The target is an XRE family transcriptional regulator, or a domain of it: MRIRYTAPTPKDLRDLKERLDFSGKQMADLFGLASAQQWHKYCGGSEPREMSLPMLFLAGALLNRSFSVEEVFDWCRAVGAQIETSEPPATPVPDGEQQP

The starting minibinder is: GKPTKKELLEQLSGILARNPENDVFDEFIDKIYEIIYAIQDGKFDPAKANRILEDIAEYLRNAGEKEAYRVVRAAIAA

This is the structural model for those sequences.
Amino acid sequence: MRIRYTAPTPKDLRDLKERLDFSGKQMADLFGLASAQQWHKYCGGSEPREMSLPMLFLAGALLNRSFSVEEVFDWCRAVGAQIETSEPPATPVPDGEQQP
Amino acid sequence: GKPTKKELLEQLSGILARNPENDVFDEFIDKIYEIIYAIQDGKFDPAKANRILEDIAEYLRNAGEKEAYRVVRAAIAA
Repeated sequence: MRIRYTAPTPKDLRDLKERLDFSGKQMADLFGLASAQQWHKYCGGSEPREMSLPMLFLAGALLNRSFSVEEVFDWCRAVGAQIETSEPPATPVPDGEQQP
Repeated sequence: GKPTKKELLEQLSGILARNPENDVFDEFIDKIYEIIYAIQDGKFDPAKANRILEDIAEYLRNAGEKEAYRVVRAAIAA
């Protein structure tokens, strides 16, 4: 598969934040960034950073949750990555189970 | 030349970001960037922006954040 990708514009990213009603810190967490300021560097300023497809895909995967993010992270760990999340790694929850 | 208001606001954001655990500074960074976006988009309202910056400046003065305070005062004046 080949992928043609054009990054969202800085305005597109600002509009996304507004639509989600997230803080800059929450956006940073979503996109795997260290801080609110890092998020804003994609959204404008003197030299806006271009968002990579992997960053956008991560955010989409976390927001959508239509597939197991935990299974993907487990694959990444098996390749040799060190990945920690702020909540227990997500696994698909079988129908009828409850999580606190 | 002299730094622009936008450049000073970016500088201020960088100073505040040196303390990444400070939730108040994260909130200020969001407000500062909304002003930067307004400047870039041609929707800049100087009175509204400076009112926000004066509130930030008062907090920074009271908190003893001398470097950040100097930069926000410069940004207001620019």

All structures and changes in binding described here are computational predictions, not experimental observations.

The first trial, Y33T in the binder's second helix, is predicted to impair binding severely. Tyr33 rests against target His40, whereas the threonine variant cannot be placed on the target with confidence. A short, branched side chain probably cannot replace the broad face of the aromatic ring. The starting design is retained.

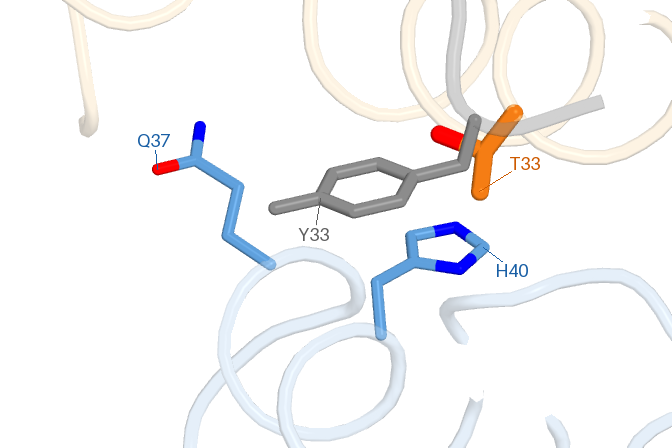
Y33T is shown beside target Gln37 and His40, with the old side chain gray, the new one orange and target residues blue. In every panel, a dashed line is a polar contact in that particular model; the discussion ignores those that don't recur across predictions.

One helical turn earlier, I29S is predicted to be neutral and is not adopted. Both isoleucine and serine touch target Gln37, and in the variant binder Asp26 also meets target Ala36 and hydrogen-bonds to its backbone. That gain may offset the smaller nonpolar surface.

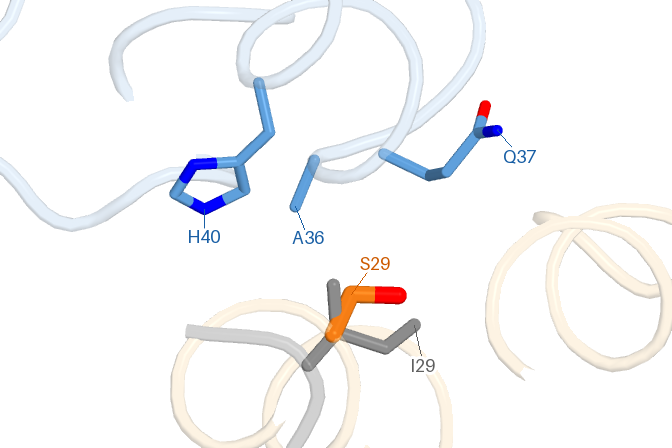
I29S is shown with target Ala36, Gln37 and His40.

D26N, also in the second helix, is predicted to improve binding and gives the best design so far. Aspartate only grazes target Lys25 and Ala36, while asparagine settles against Lys25. Elsewhere, binder Ser13 and Pro20 gain contact with target Gln37 and Ser35, respectively, and binder Glu21 forms a salt bridge with Lys25. The neutral amide may let this whole region sit closer.

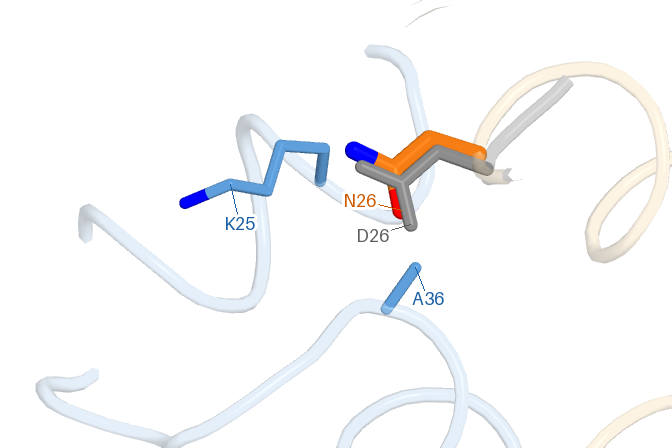
D26N is shown with target Lys25 and Ala36.

At the same position, N26L is predicted to be strongly deleterious. Asparagine lies against target Lys25, but leucine yields no reliable binding arrangement. The two are similar in size, which suggests that polarity matters beside the lysine. Asn26 stays.

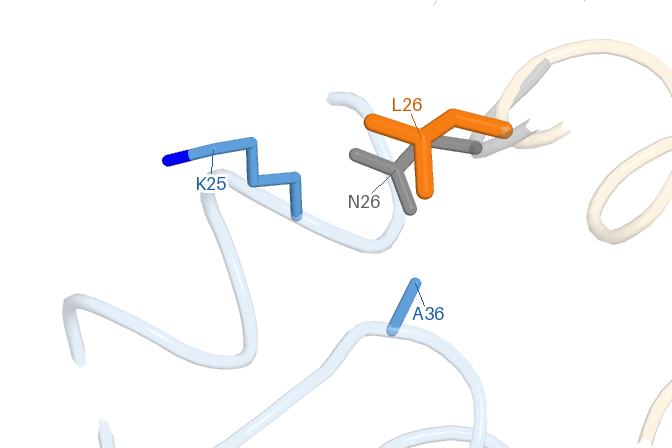
N26L is shown with target Lys25 and Ala36.

In the first helix, S13A is predicted to be beneficial and is carried forward. Serine touches target Gln37 and hydrogen-bonds to it. Alanine keeps the contact without the bond, and binder Tyr33 now hydrogen-bonds to Gln37. Removing the hydroxyl may free the glutamine for a better partner, so a lost hydrogen bond need not be a net cost.

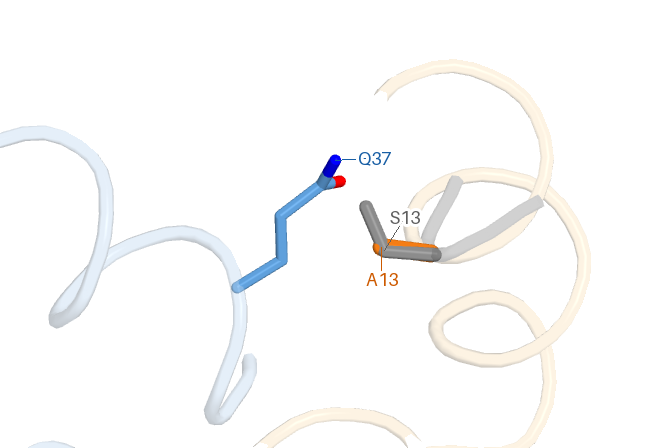
S13A is shown with target Gln37.

The substitution Y37G, in the second helix, is predicted to impair binding greatly and is discarded. Binder Tyr37 lies against target Arg14, His40, Cys43 and Gly44 and hydrogen-bonds to His40. Glycine retains only a marginal contact with Arg14, and binder Gln40 loses its packing against target Gly45. The likely cost is an emptied surface, perhaps compounded by glycine's tendency to loosen helices.

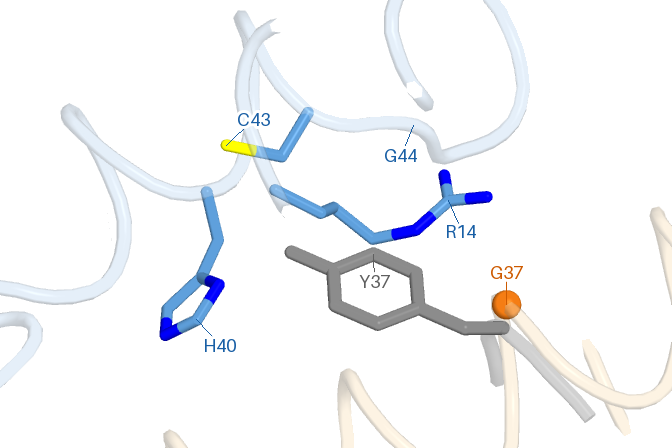
Y37G is shown with target Arg14, His40, Cys43 and Gly44.

A13V is predicted to be highly deleterious, so alanine remains. Valine still touches target Gln37, and binder Ala17 gains contact with it. However, the glutamine loses its hydrogen bond to the backbone of binder Glu10, along with its bond and packing with binder Tyr33. The branched side chain appears to crowd Gln37 away from these partners.

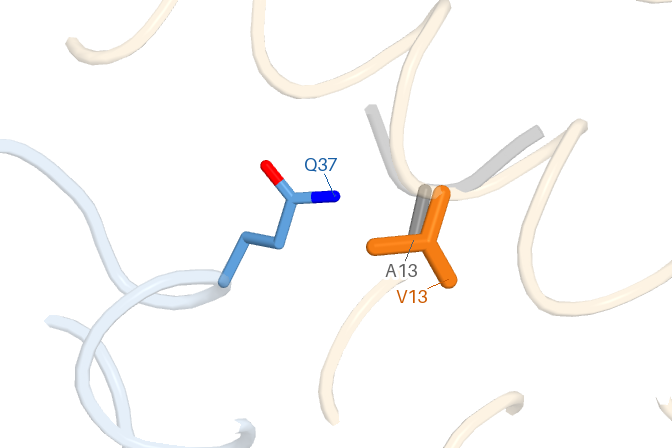
A13V is shown with target Gln37.

A turn further along the first helix, A17P is predicted to impair binding sharply and is set aside. Alanine only brushes target Ser35 and Gln37. With proline the binder shifts, and its backbone at positions 13, 16 and 17 hydrogen-bonds to Gln37. In exchange, binder Glu10 loses its backbone bond to Gln37, and binder Ala13 and Pro20 lose their packing. Proline probably distorts the helix in a way the new bonds cannot repay.

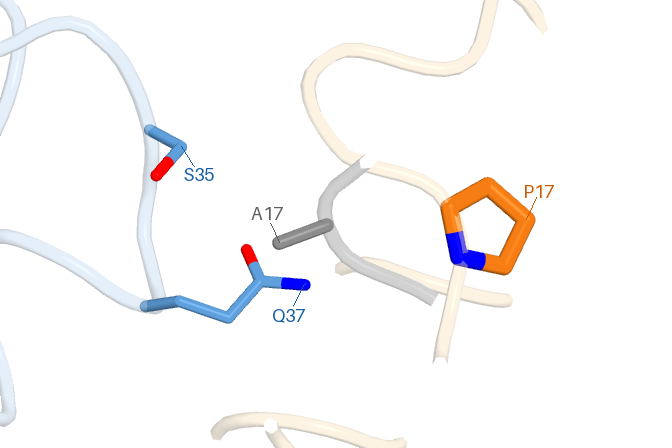
A17P is shown with target Ser35 and Gln37.

Y37R is predicted to be severely deleterious relative to the best design so far. Arginine keeps the tyrosine's contact with target Arg14 but gives up those with target His40, Cys43 and Gly44, and binder Gln40 no longer rests on target Gly45. Two positive charges now sit close together, plausibly adding repulsion to the loss of the ring. Tyrosine is kept.

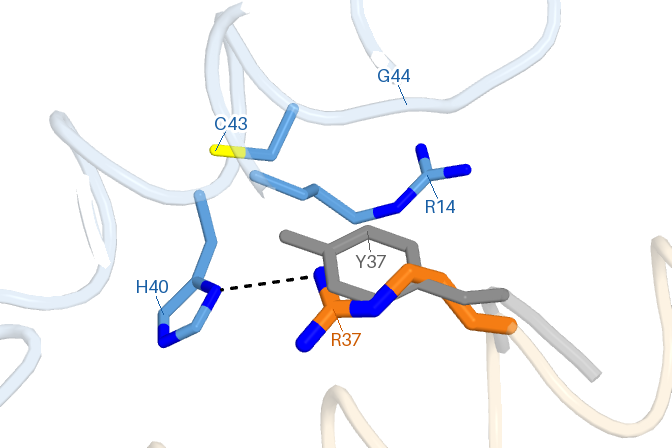
Y37R is shown with target Arg14, His40, Cys43 and Gly44.

The first-helix substitution E10G is predicted to impair binding and is not retained. Glutamate hydrogen-bonds to both the backbone and the side chain of Ser46, in a target loop. Glycine preserves only the bond from its own backbone to target Gln37. The carboxylate thus seems a useful anchor, although greater helix flexibility could also contribute.

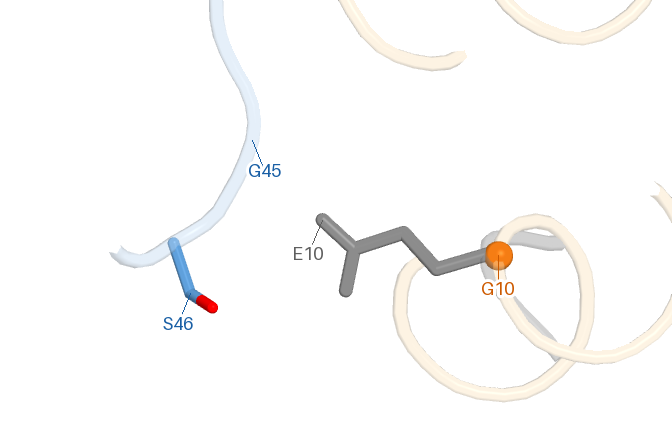
E10G is shown with target Gly45 and Ser46.

In the second helix, D30L is predicted to impair binding drastically. Aspartate hydrogen-bonds to target His40 and the backbone of target Gly24, and without it no dependable model of the complex emerges. Leucine's side chain can make neither bond and would presumably leave these polar groups unsatisfied. Asp30 stays.

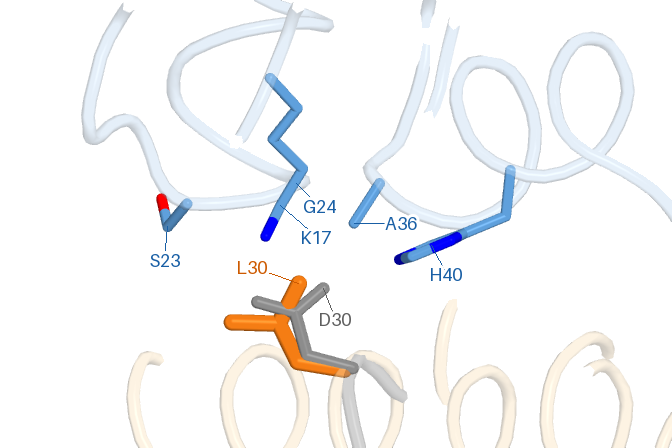
D30L is laid onto the earlier design's pose, near target Lys17, Ser23, Gly24, Ala36 and His40.

N22D, in a binder loop, is predicted to be neutral. Neither residue makes a lasting contact with the target, which is probably why the added charge matters little. The best design so far is unchanged.

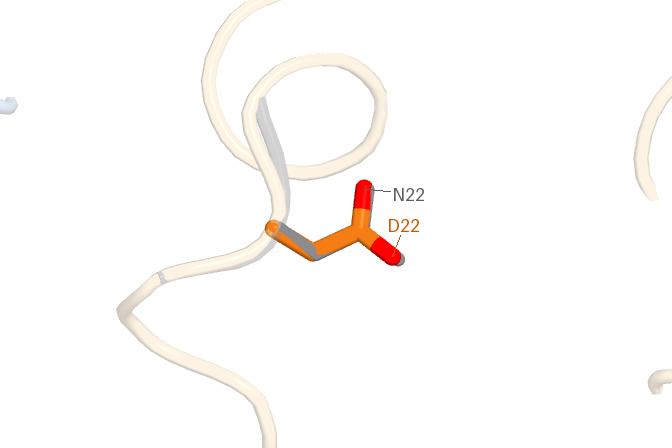
N22D is shown with no target residue close enough to draw.

Y37W is predicted to be strongly deleterious and is rejected. Tryptophan still covers target Arg14, His40 and Cys43, and it hydrogen-bonds to the Cys43 backbone. It lacks the tyrosine's bond to His40 and contact with target Gly44, however, and binder Pro20 parts from target Ser35. Aromatic character alone appears insufficient at a site that suits tyrosine's shape and hydroxyl.

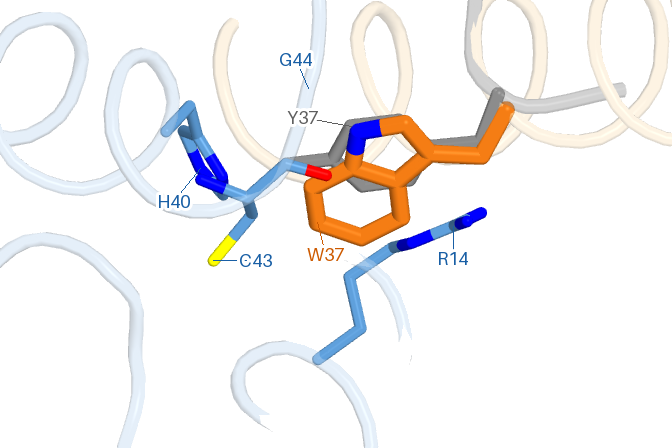
Y37W is shown with target Arg14, His40, Cys43 and Gly44.

Near the end of the second helix, D41Y is predicted to impair binding greatly. Aspartate forms a salt bridge with target Arg14, whereas tyrosine merely leans against it. Contact with a ring seems a poor exchange for a complementary charge here, and Asp41 is kept.

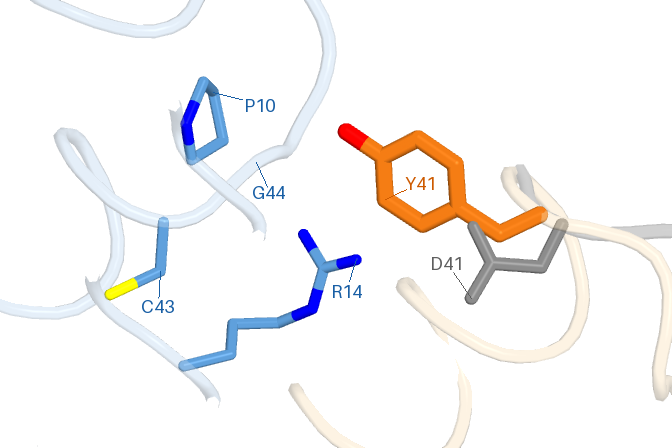
D41Y is shown with target Pro10, Arg14, Cys43 and Gly44.

R61K, in the third helix, is predicted to leave binding essentially unchanged and is not adopted. The positive charge is conserved, and neither side chain engages the target consistently.

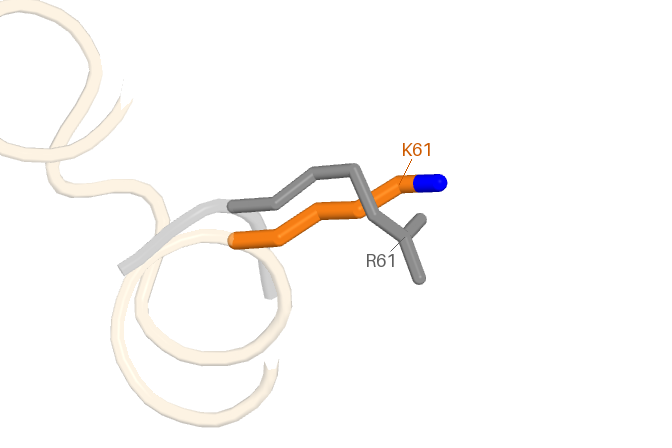
R61K is shown with no target residue close enough to draw.

Early in the first helix, K6I is predicted to improve binding, and it joins D26N and S13A in the best design so far. Lysine and isoleucine both only skim target Ser46, so the contacts do not explain the gain.

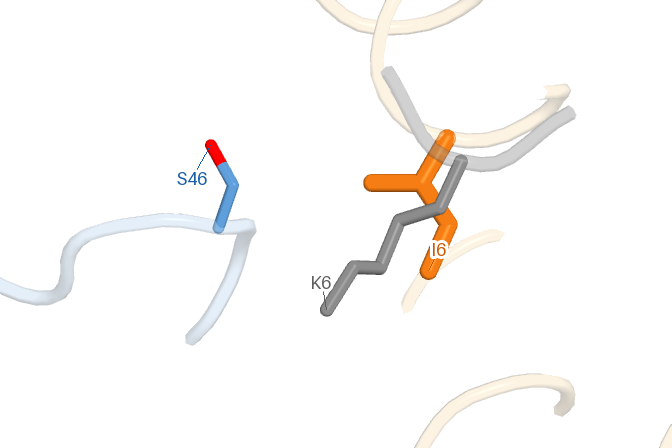
K6I is shown with target Ser46.

A13L is predicted to be severely deleterious. Alanine sits against target Gln37, but the larger leucine hardly meets it. Although binder Ala17 gains contact with Gln37, binder Glu10 loses its hydrogen bonds to both Gln37 and target Ser46. As with valine, extra bulk seems to disturb neighboring interactions, and Ala13 is retained.

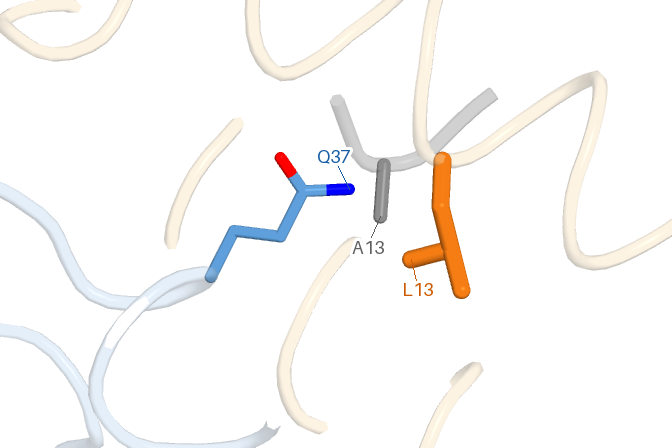
A13L is shown with target Gln37.

N26E is predicted to impair binding and is not carried forward. Glutamate trades asparagine's contact with target Lys25 for a hydrogen bond to the backbone of target Ala36. Binder Ala17 gains contact with target Gln37, but binder Glu10 loses its backbone bond to that residue, and binder Ala13 and Pro20 lose their packing. Since aspartate and leucine also fare worse than asparagine, the position seems to suit an uncharged polar group, despite the nearby lysine.

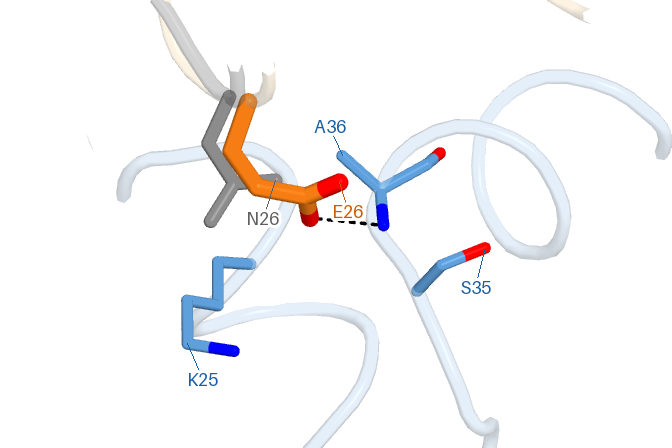
N26E is shown with target Lys25, Ser35 and Ala36.

The best design overall combines K6I, S13A and D26N. It has a confidently modelled interface and is predicted to bind far better than the start. Its sequence is: GKPTKIELLEQLAGILARNPENDVFNEFIDKIYEIIYAIQDGKFDPAKANRILEDIAEYLRNAGEKEAYRVVRAAIAA

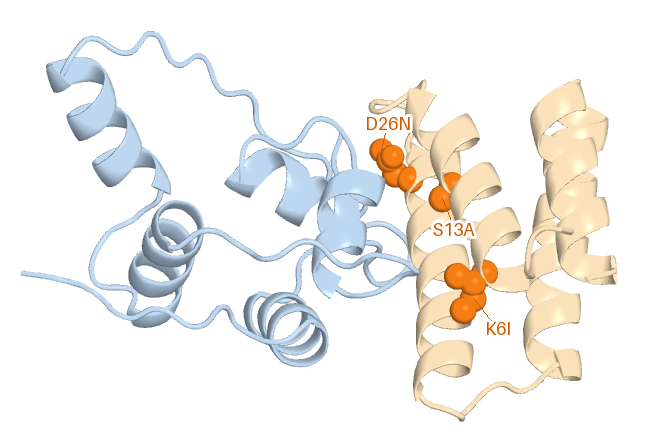
The whole final complex is shown with the target pale blue, the binder pale orange and the side chains that differ from the start as orange spheres.

For this target, the predictions favor a binder whose second helix presents two tyrosines flanked by aspartates. Binder Tyr33 engages target Gln37 and His40, while binder Tyr37 covers target Arg14, His40, Cys43 and Gly44. On one side, binder Asp30 hydrogen-bonds to target Gly24 and His40. On the other, binder Asp41 pairs with target Lys11 and Arg14. Binder Gln40 and Glu21 add contacts with target Gly45 and Lys25, respectively, though neither is tested by substitution.

Around this core, the predictions favor glutamate at binder position 10 to reach target Ser46, alanine at 13 to leave room for target Gln37, and a neutral amide at 26 beside target Lys25. Isoleucine is preferred to lysine at 6 for no evident structural reason, and positions 22, 29 and 61 tolerate the substitutions tried. The changes to avoid are added bulk at 13, proline at 17, leucine or an acid at 26, loss of the acids at 10, 30 and 41, and replacement of either tyrosine, even by tryptophan at 37.